Shaping a nanobody against SsgB

Our target was SsgB, a sporulation-specific cell division protein. The site was a stretch of beta strands bearing both hydrophobic and charged side chains, bordered by loops, one of them strongly acidic.

Here is the target sequence: MSVVEQYARAHIVTDEEDPGAVPVVLRYDPDRDPRSVRVGLPGPHEWTFSRALLERGLRAPVESGAVRVWPCGRVQAVVEFHSDNGVEVVQFESKTLVRFLRRTYTEEPVGA

And here is the starting nanobody: EVQLVESGGGLVQPGGSLRLSCAASGFTIRNAFAIGWVRRAPGKGEELVARIMPKFGRTSYADSVKGRFTISADISKNTAYLQMNSLRVEDTAVYYCAKISRGPFSSGDQPYYWGQGTLVTVSS

A model of the two together, with the target as the first chain:
């Protein structure tokens, strides 16, 4: 039915000084692929991976293919995107990912 | 200038232990994207045996060494370590400390900076 889009801020991990938080977009399109989610980073970069992997990764380190997800403390989670050119590492607040995942299910819309 | 100096290699019997050190200069390990240990054995390619992401304390290991090797970093000494236990003949290699650099958004150029290497020989 509906595409879920959630705008958020995340940190891209680098060895550059003062990277700051950047805007990211979390997307779920059940008509395109009900099993996957997408993370849009600044610029043309977008990553597609398993929704189930993201959900499991919030509780314990998991990996599948080019993606690893692991919790970082009690309030953050990290997603690693591996490619032939290296790895992108993105740090999210866990609450942001939890809210997004709940919106992707066929449950009541997320309220205020 | 980024420099990495490895030490601690040597000759050891199977089942023995060694601790490799990697003294870094020209950057701080705390700010590095990742530090790794790569080994080259005769007739084999390069193998990343251990990696640490210092900002998180997150480590990972090749299956070949998991449970036997431990990577760590001492931020105050700007030094990374590889503790190698239960050594086997197949662990014989030159071990390199590597700074794995990462710019924003996968710039496409991700150079490794290498030390000179330290030889580890495991034989009876």
């Amino acid at each position: 039915m509906s595409v879920v889009e959630q705008y958020a801020r995340a940190h891209i991990v680098t060895d550059e000084e003062d990277p700051g938080a950047v805007p990211v977009v979390l997307r779920y399109d059940p008509d395109r692929d009900p099993r996957s989610v997408r993370v849009g980073l600044p610029g043309p970069h977008e990553w597609t991976f398993s929704r189930a992997l993201l959900e499991r990764g919030l509780r314990a380190p998991v990996e599948s293919g080019a993606v690893r997800v692991w919790p970082c403390g009690r309030v953050q989670a990290v997603v690693e995107f591996h490619s032939d050119n290296g790895v992108e590492v993105v740090q999210f607040e866990s609450k942001t990912l939890v809210r997004f995942l709940r919106r992707t299910y066929t449950e009541e819309p997320v309220g205020a | 200038e980024v420099q990495l100096v490895e030490s601690g290699g040597g000759l050891v019997q199977p089942g023995g232990s060694l601790r490799l050190s990697c003294a870094a200069s020209g950057f701080t390990i705390r700010n590095a994207f990742a530090i790794g240990w790569v080994r080259r054995a005769p007739g084999k390619g390069e193998e990343l045996v251990a990696r640490i992401m210092p900002k998180f304390g997150r480590t990972s290991y090749a299956d070949s060494v998991k449970g036997r090797f431990t990577i760590s970093a001492d931020i105050s000494k700007n030094t990374a370590y590889l503790q190698m236990n239960s050594l086997r003949v197949e662990d014989t290699a030159v071990y390199y400390c590597a700074k794995i650099s990462r710019g924003p958004f996968s710039s496409g150029d991700q150079p490794y900076y290498w030390g000179q290497g330290t030889l580890v020989t495991v034989s009876s």

A script made each candidate by mutating the best design so far. Every structure and binding effect I'll describe came from computation, not from experiment. Numbering runs sequentially along each chain and follows no antibody scheme. The mutations were all in the binder's three recognition loops, CDR1 to CDR3, and the residues I name as their contacts are always the target's.

The first candidate was F33W, in CDR1, where the phenylalanine lay against the target's Val13, Thr14, Val87 and Val89. Predicted target engagement was reduced relative to the starting design. No reliable pose emerged, so I can only suggest that the larger ring was too much for that space. Phe33 stayed.

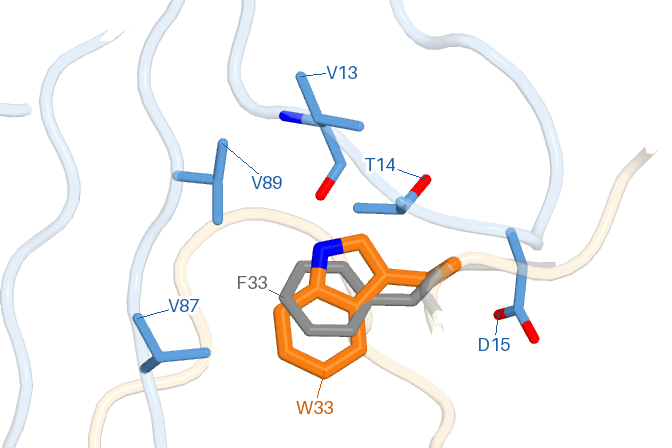
F33W beside Val13, Thr14, Val87 and Val89, with the old side chain in gray, the new one in orange and target residues in blue. Each close-up shows one of several predicted models, with close polar atoms joined by dashes; only those that persist from model to model count as bonds in the text.

Next came F33R/S101P/G103S/F105P, pairing a mutation at that position with three in CDR3. Ser101 had hydrogen-bonded to Asp15, Gly103 had grazed Thr14, and Phe105 had rested on Ile12, Pro42 and His45. The change was roughly neutral for predicted binding and was not kept. In a shifted pose, Arg33 formed a salt bridge with Asp15, and Pro101 and Ser103 made backbone hydrogen bonds with Val87, while Pro105 found no lasting partner. Gains and losses may have cancelled.

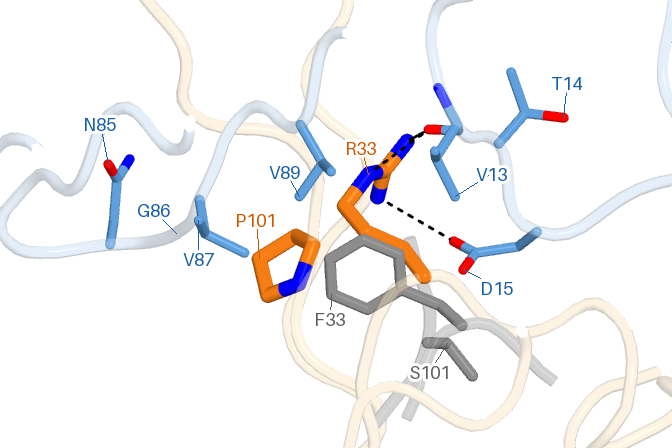
F33R and S101P near the target's Val13, Asp15, Val87 and Val89.

A34M lengthened a CDR1 residue that had no consistent contact with SsgB. Once the binder acquired it, the complex was predicted to be far more stable. Met34 reached Val87, and its flexible, nonpolar chain probably extended the hydrophobic patch begun by the neighboring Phe33. This became the best design so far.

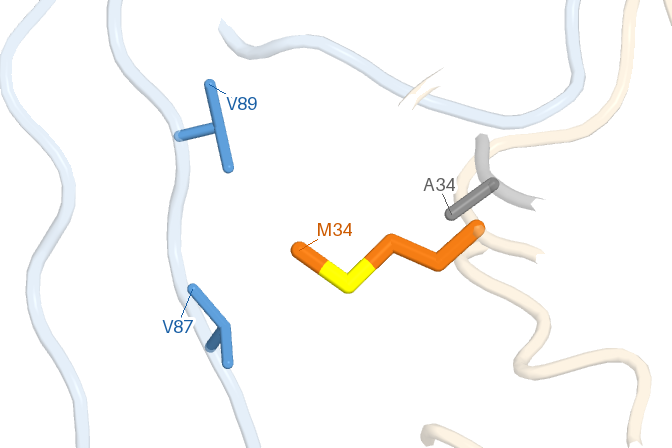
A34M with the target's Val87 and Val89.

R102W replaced a CDR3 arginine that leaned on Thr14, hydrogen-bonded through its backbone to Asp15 and formed a salt bridge with Glu88. If I had to sum up the prediction, it would be far worse. Trp102 lay against Ile12 and Thr14 but made none of those polar links, and its nonpolar surface was apparently a poor substitute.

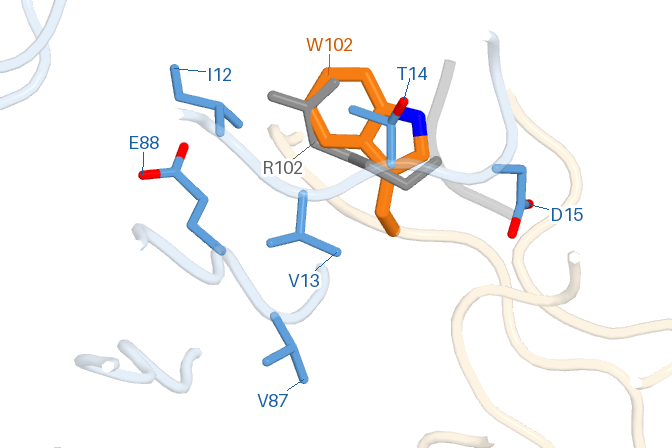
R102W among the target's Ile12, Thr14, Asp15 and Glu88.

K99F, also in CDR3, changed a lysine that formed a salt bridge with Asp15. Computed engagement fell sharply relative to the best design so far, and the binder could not be placed with confidence. A phenyl ring cannot pair with a carboxylate, so the lost charge is a plausible cause.

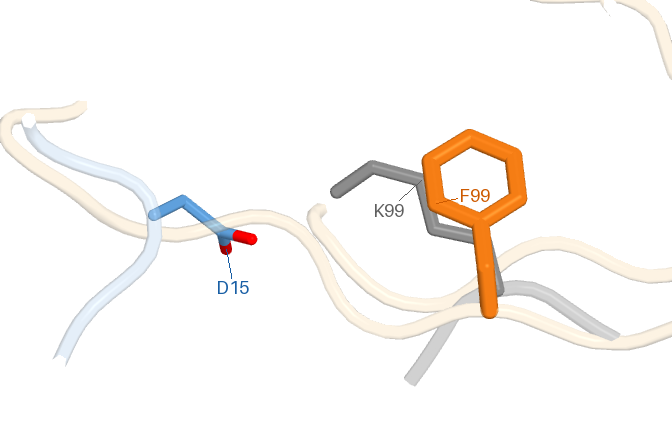
K99F near the target's Asp15, with the variant laid onto the earlier design's pose.

A32S/R58E/P104R/S106E spanned all three loops. Ala32 had brushed Asp15, Arg58 had lain on Trp70, Pro104 had met Glu16, and Ser106 had just reached Glu88. The change hurt predicted binding. Glu58 kept the Trp70 contact and gained a salt bridge with Arg68, but the pose moved, Met34 left Val87, and Arg102 lost its backbone bonds to Asp15. Those losses may have outweighed the gain, though no single mutation can be blamed.

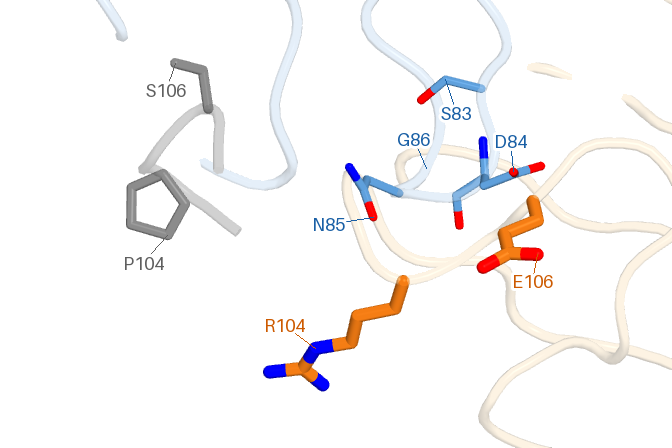
P104R and S106E near the target's Ser83, Asp84, Asn85 and Gly86, with the old binder laid onto the new pose.

K55N altered a CDR2 lysine that hydrogen-bonded to the backbone of Thr14 and Glu16. With this mutation, the complex was expected to be far less stable. Asn55 held on to nothing, and the binder's Phe33 lost touch with Thr14. Asparagine was probably too short to reach the acidic loop, and it lacked a complementary charge.

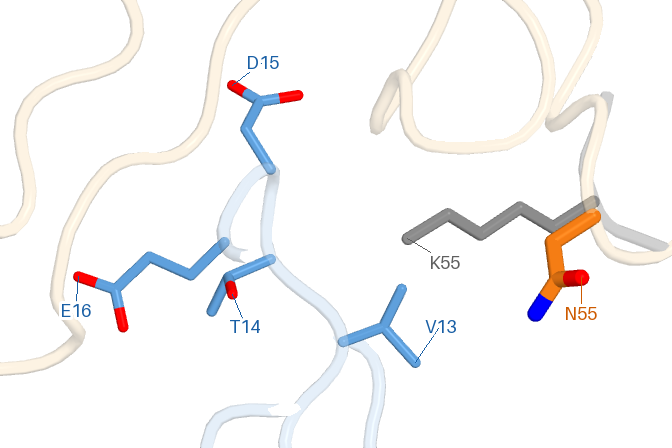
K55N beside the target's Val13, Thr14, Asp15 and Glu16.

Q110S took us back to CDR3, where the glutamine sat against Gly86 and hydrogen-bonded to the backbone of Val87. In a word, the prediction was worse. Ser110 still bonded to Val87 and added a backbone bond with Asn85, but contacts elsewhere were reshuffled. Despite some gains, Phe33 lost Thr14, Met34 lost Val87 and Lys55 lost Glu16, so the cost may have been paid in the other loops.

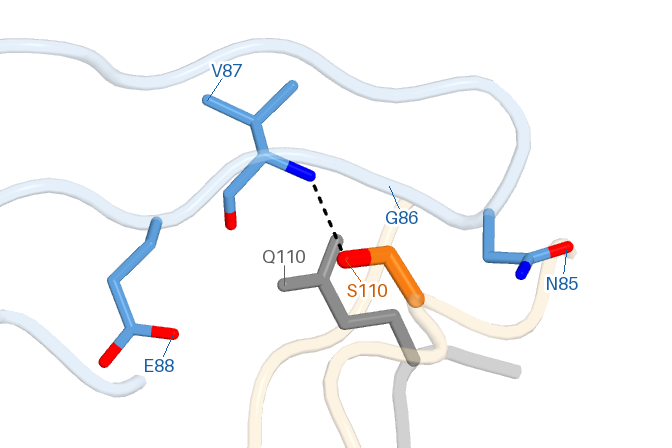
Q110S with the target's Asn85, Gly86 and Val87.

F56N changed a CDR2 ring that nestled among Val13, Trp70, Cys72 and Gln91. Modelled engagement was greatly reduced relative to the best design so far. There was no trustworthy pose to inspect, but a small polar amide would presumably cover this largely hydrophobic surface poorly.

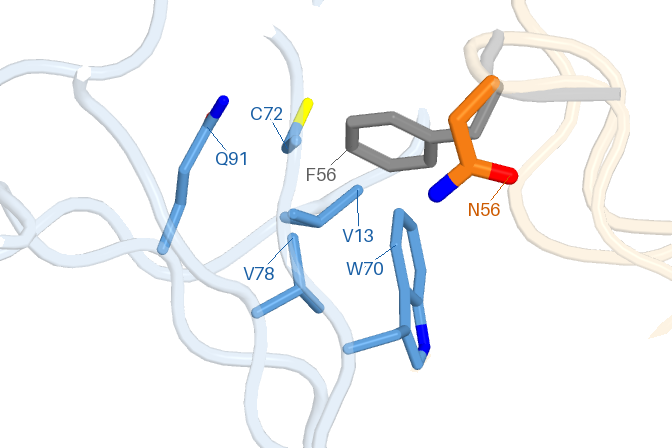
F56N near the target's Val13, Trp70, Cys72, Val78 and Gln91, with the variant laid onto the earlier design's pose.

R102Y returned to the arginine that engaged Thr14, Asp15 and Glu88. This change was about neutral for computed binding, and the arginine stayed. Tyr102 touched Ile12 and Thr14, kept a backbone bond to Asp15 and hydrogen-bonded to Glu88, while the binder's Phe105 picked up Trp47 and Glu88. Set beside tryptophan, this suggests that the polar links mattered more than the positive charge itself.

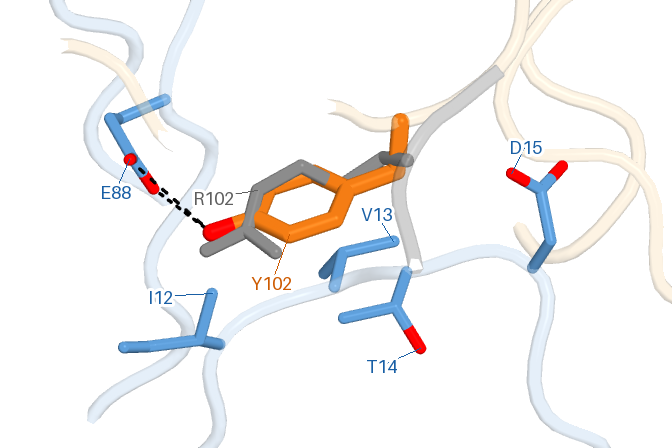
R102Y among the target's Ile12, Thr14, Asp15 and Glu88.

P104L replaced the CDR3 proline resting on Glu16. With leucine there, the modelled complex was less stable. Leu104 met Ile12 and Thr14 instead, and Arg102 added contact with Glu88. These contacts don't readily explain the decline; perhaps the rigid proline had helped hold the loop in shape.

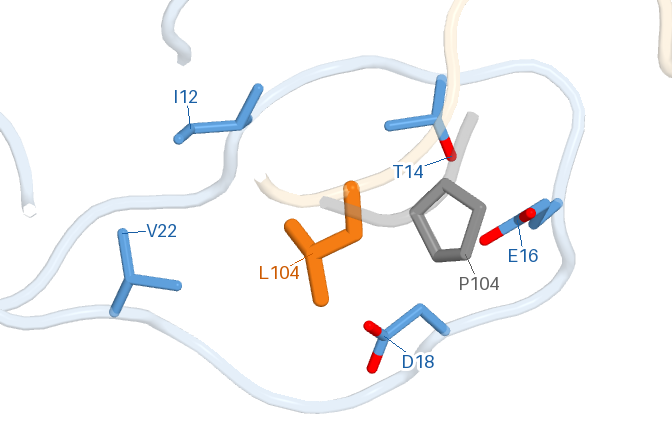
P104L near the target's Ile12, Thr14 and Glu16.

Q110N took one carbon out of the side chain that met Gly86 and the Val87 backbone. My one word for this prediction would be better. Asn110 made the same contacts, so they offer no explanation, although a shorter amide may give up less freedom on binding. The best design so far now carried A34M/Q110N.

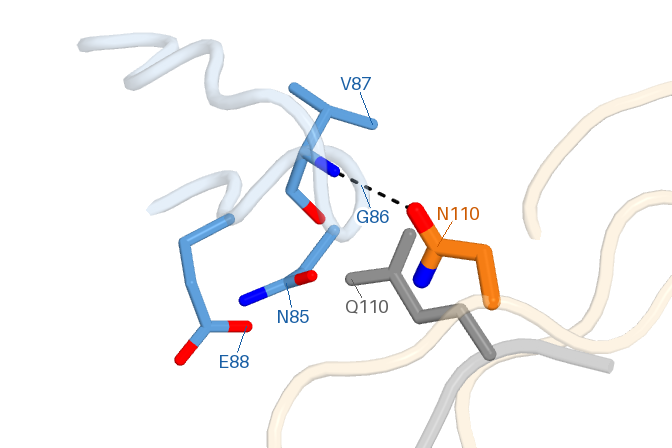
Q110N beside the target's Gly86 and Val87.

N110W then exchanged that asparagine, with its hold on Gly86 and Val87, for an aromatic residue. Predicted engagement dropped far below that of the best design so far. Trp110 spread across Asn85, Gly86, Val87 and Glu88, and Phe105 gained Ile12 and Pro42, but the hydrogen bond to Val87 was gone. I infer that a compact polar fit suited this spot better than broad coverage.

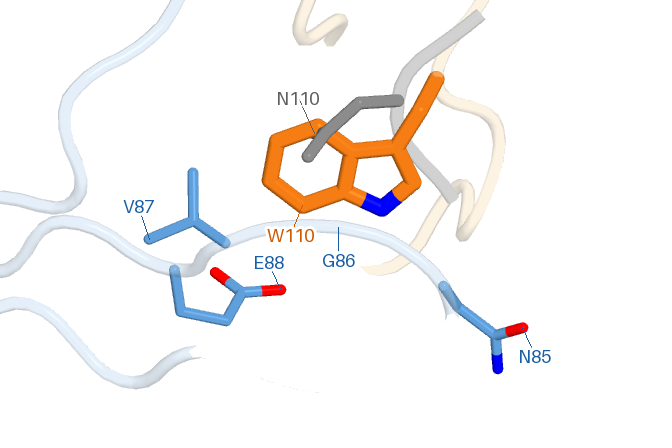
N110W with the target's Asn85, Gly86, Val87 and Glu88.

S107P changed a CDR3 serine with no regular partner on the target. It was essentially neutral for predicted binding and was not carried forward. Pro107 reached His45 and the backbone of Gly108 bonded to Glu88, while Arg58 slipped off Pro61, which may have amounted to an even trade.

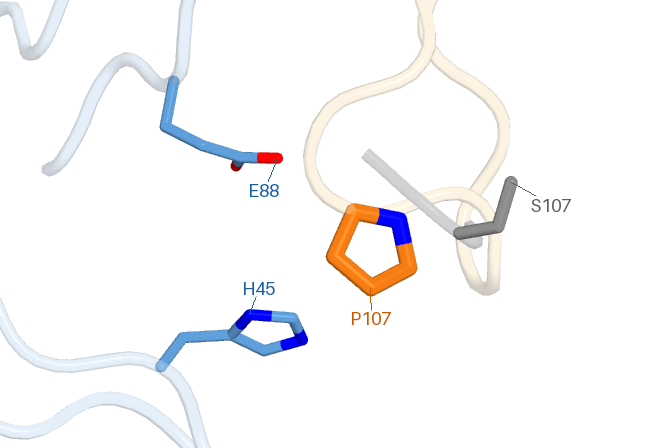
S107P near the target's His45 and Glu88.

R102L put leucine in place of the arginine linking Thr14, Asp15 and Glu88. On acquiring it, the binder was predicted to form a far less stable complex. Its pose was uncertain, but leucine has no polar group to offer Glu88. That fits the earlier pattern, in which arginine and tyrosine made that link and tryptophan did not.

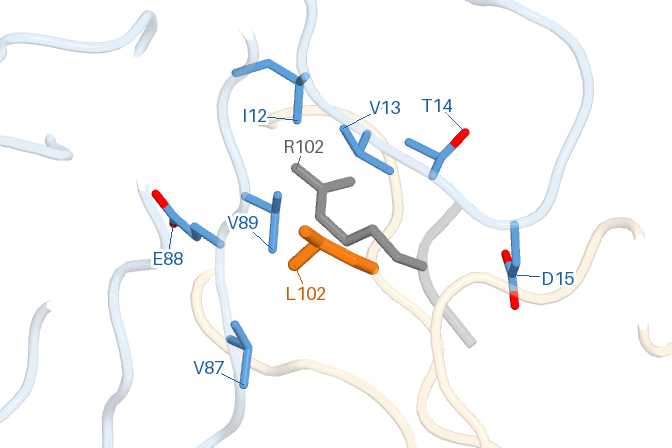
R102L among the target's Thr14, Asp15 and Glu88.

M53L/F105G/G108L/D109R combined one CDR2 mutation with three in CDR3. Met53 had rested on Val89, Phe105 had no persistent contact in this design, Gly108 had skimmed Asn85 and Gly86, and Asp109 had grazed Asn85. Summed up in a word, the computed outcome was better, and all four joined the best design so far. Leu53 kept Val89, Leu108 settled against His45 and Glu88, and the backbone of Ser106 bonded to His45. Gly105 and Arg109 made little or no contact. The new hold around His45 may have helped, as may extra positive charge near an acidic site, but no mutation was tested alone.

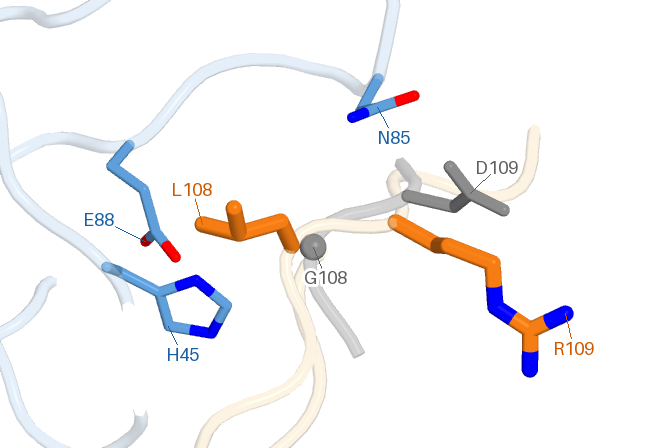
G108L and D109R with the target's His45, Asn85 and Glu88.

F56M revisited the CDR2 ring, which now touched Val13, Trp70, Cys72, Val78 and Gln91. Expected engagement was reduced relative to the best design so far. Met56 retained Val13, Trp70 and Cys72 but missed Val78 and Gln91, while Leu53 gained Trp70. Together with the asparagine result, this suggests that the patch favored a ring's breadth as well as its hydrophobicity.

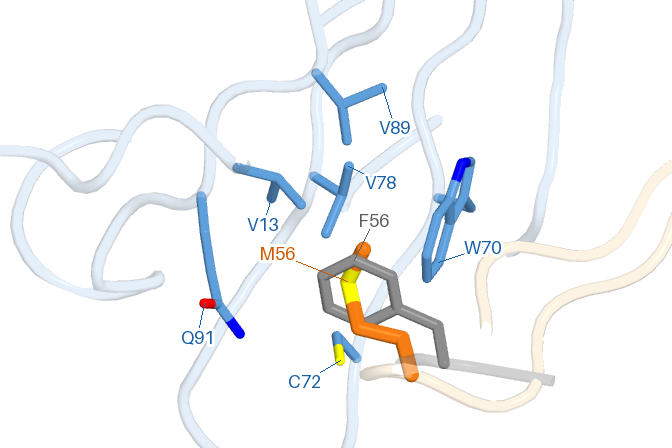
F56M among the target's Val13, Trp70, Cys72, Val78 and Gln91.

F33R/P104Y/R109G/N110R altered CDR1 and CDR3 together. Phe33 had touched Val13, Thr14, Val87 and Val89, with a backbone bond to Asp15. Pro104 had met Glu16, Arg109 had brushed Asn85, and Asn110 had engaged Gly86 and Val87. The change badly hurt predicted binding and left no dependable pose. I can't apportion the loss, though replacing Phe33, Pro104 or Asn110 singly with other residues had also been unfavorable.

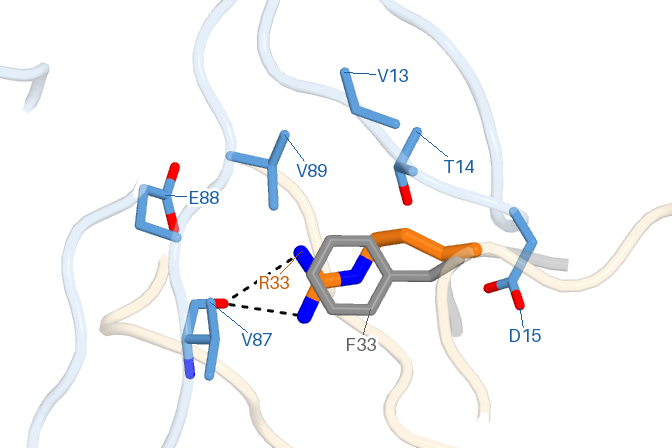
F33R near the target's Val13, Thr14, Asp15, Val87 and Val89.

L108P replaced the CDR3 leucine lying against His45 and Glu88. With proline there, the complex was predicted to be about as stable as before, so the leucine stayed. Pro108 kept Glu88 and let go of His45, suggesting that this side chain's contact with the histidine was dispensable.

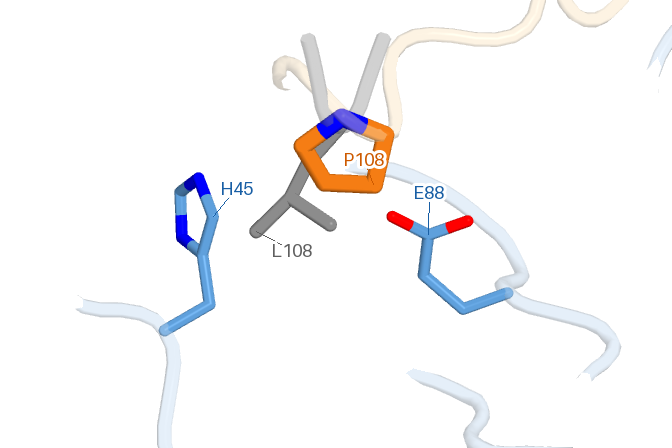
L108P beside the target's His45 and Glu88.

The best design overall therefore carried A34M/M53L/F105G/G108L/D109R/Q110N. It was predicted to bind far better than the starting nanobody, and its interface was modelled with confidence.

Here is its sequence: EVQLVESGGGLVQPGGSLRLSCAASGFTIRNAFMIGWVRRAPGKGEELVARILPKFGRTSYADSVKGRFTISADISKNTAYLQMNSLRVEDTAVYYCAKISRGPGSSLRNPYYWGQGTLVTVSS

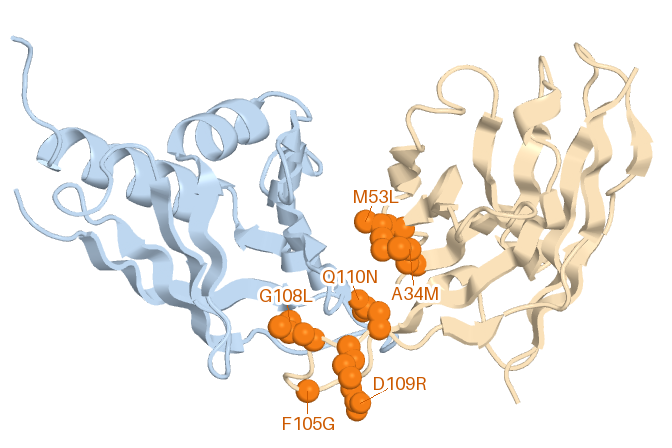
The whole final complex, with SsgB in pale blue, the binder in pale orange and the side chains that differ from the start as orange spheres.

So what did SsgB want from a binder? The predictions favored hydrophobic cover over its strands: the binder's Phe33 against Val13, Val87 and Val89, Met34 on Val87, and Phe56 on the patch around Trp70 and Cys72. Methionine at 34 gave the largest predicted gain of any step, and phenylalanine outdid every single replacement tried at 33 and 56.

Around that center, they favored well-placed polar groups. That meant lysines at binder positions 55 and 99 for the target's Thr14 to Glu16 loop, arginine or tyrosine at 102 to connect Asp15 and Glu88, and a compact asparagine at 110 for the Val87 backbone. Proline was preferred at 104, while 105 and 107 to 109 appeared more forgiving.

The predictions argued against tryptophan at 33, 102 or 110, against giving up either lysine or the ring at 56, and against trading a salt bridge or hydrogen bond at those polar positions for more nonpolar contact.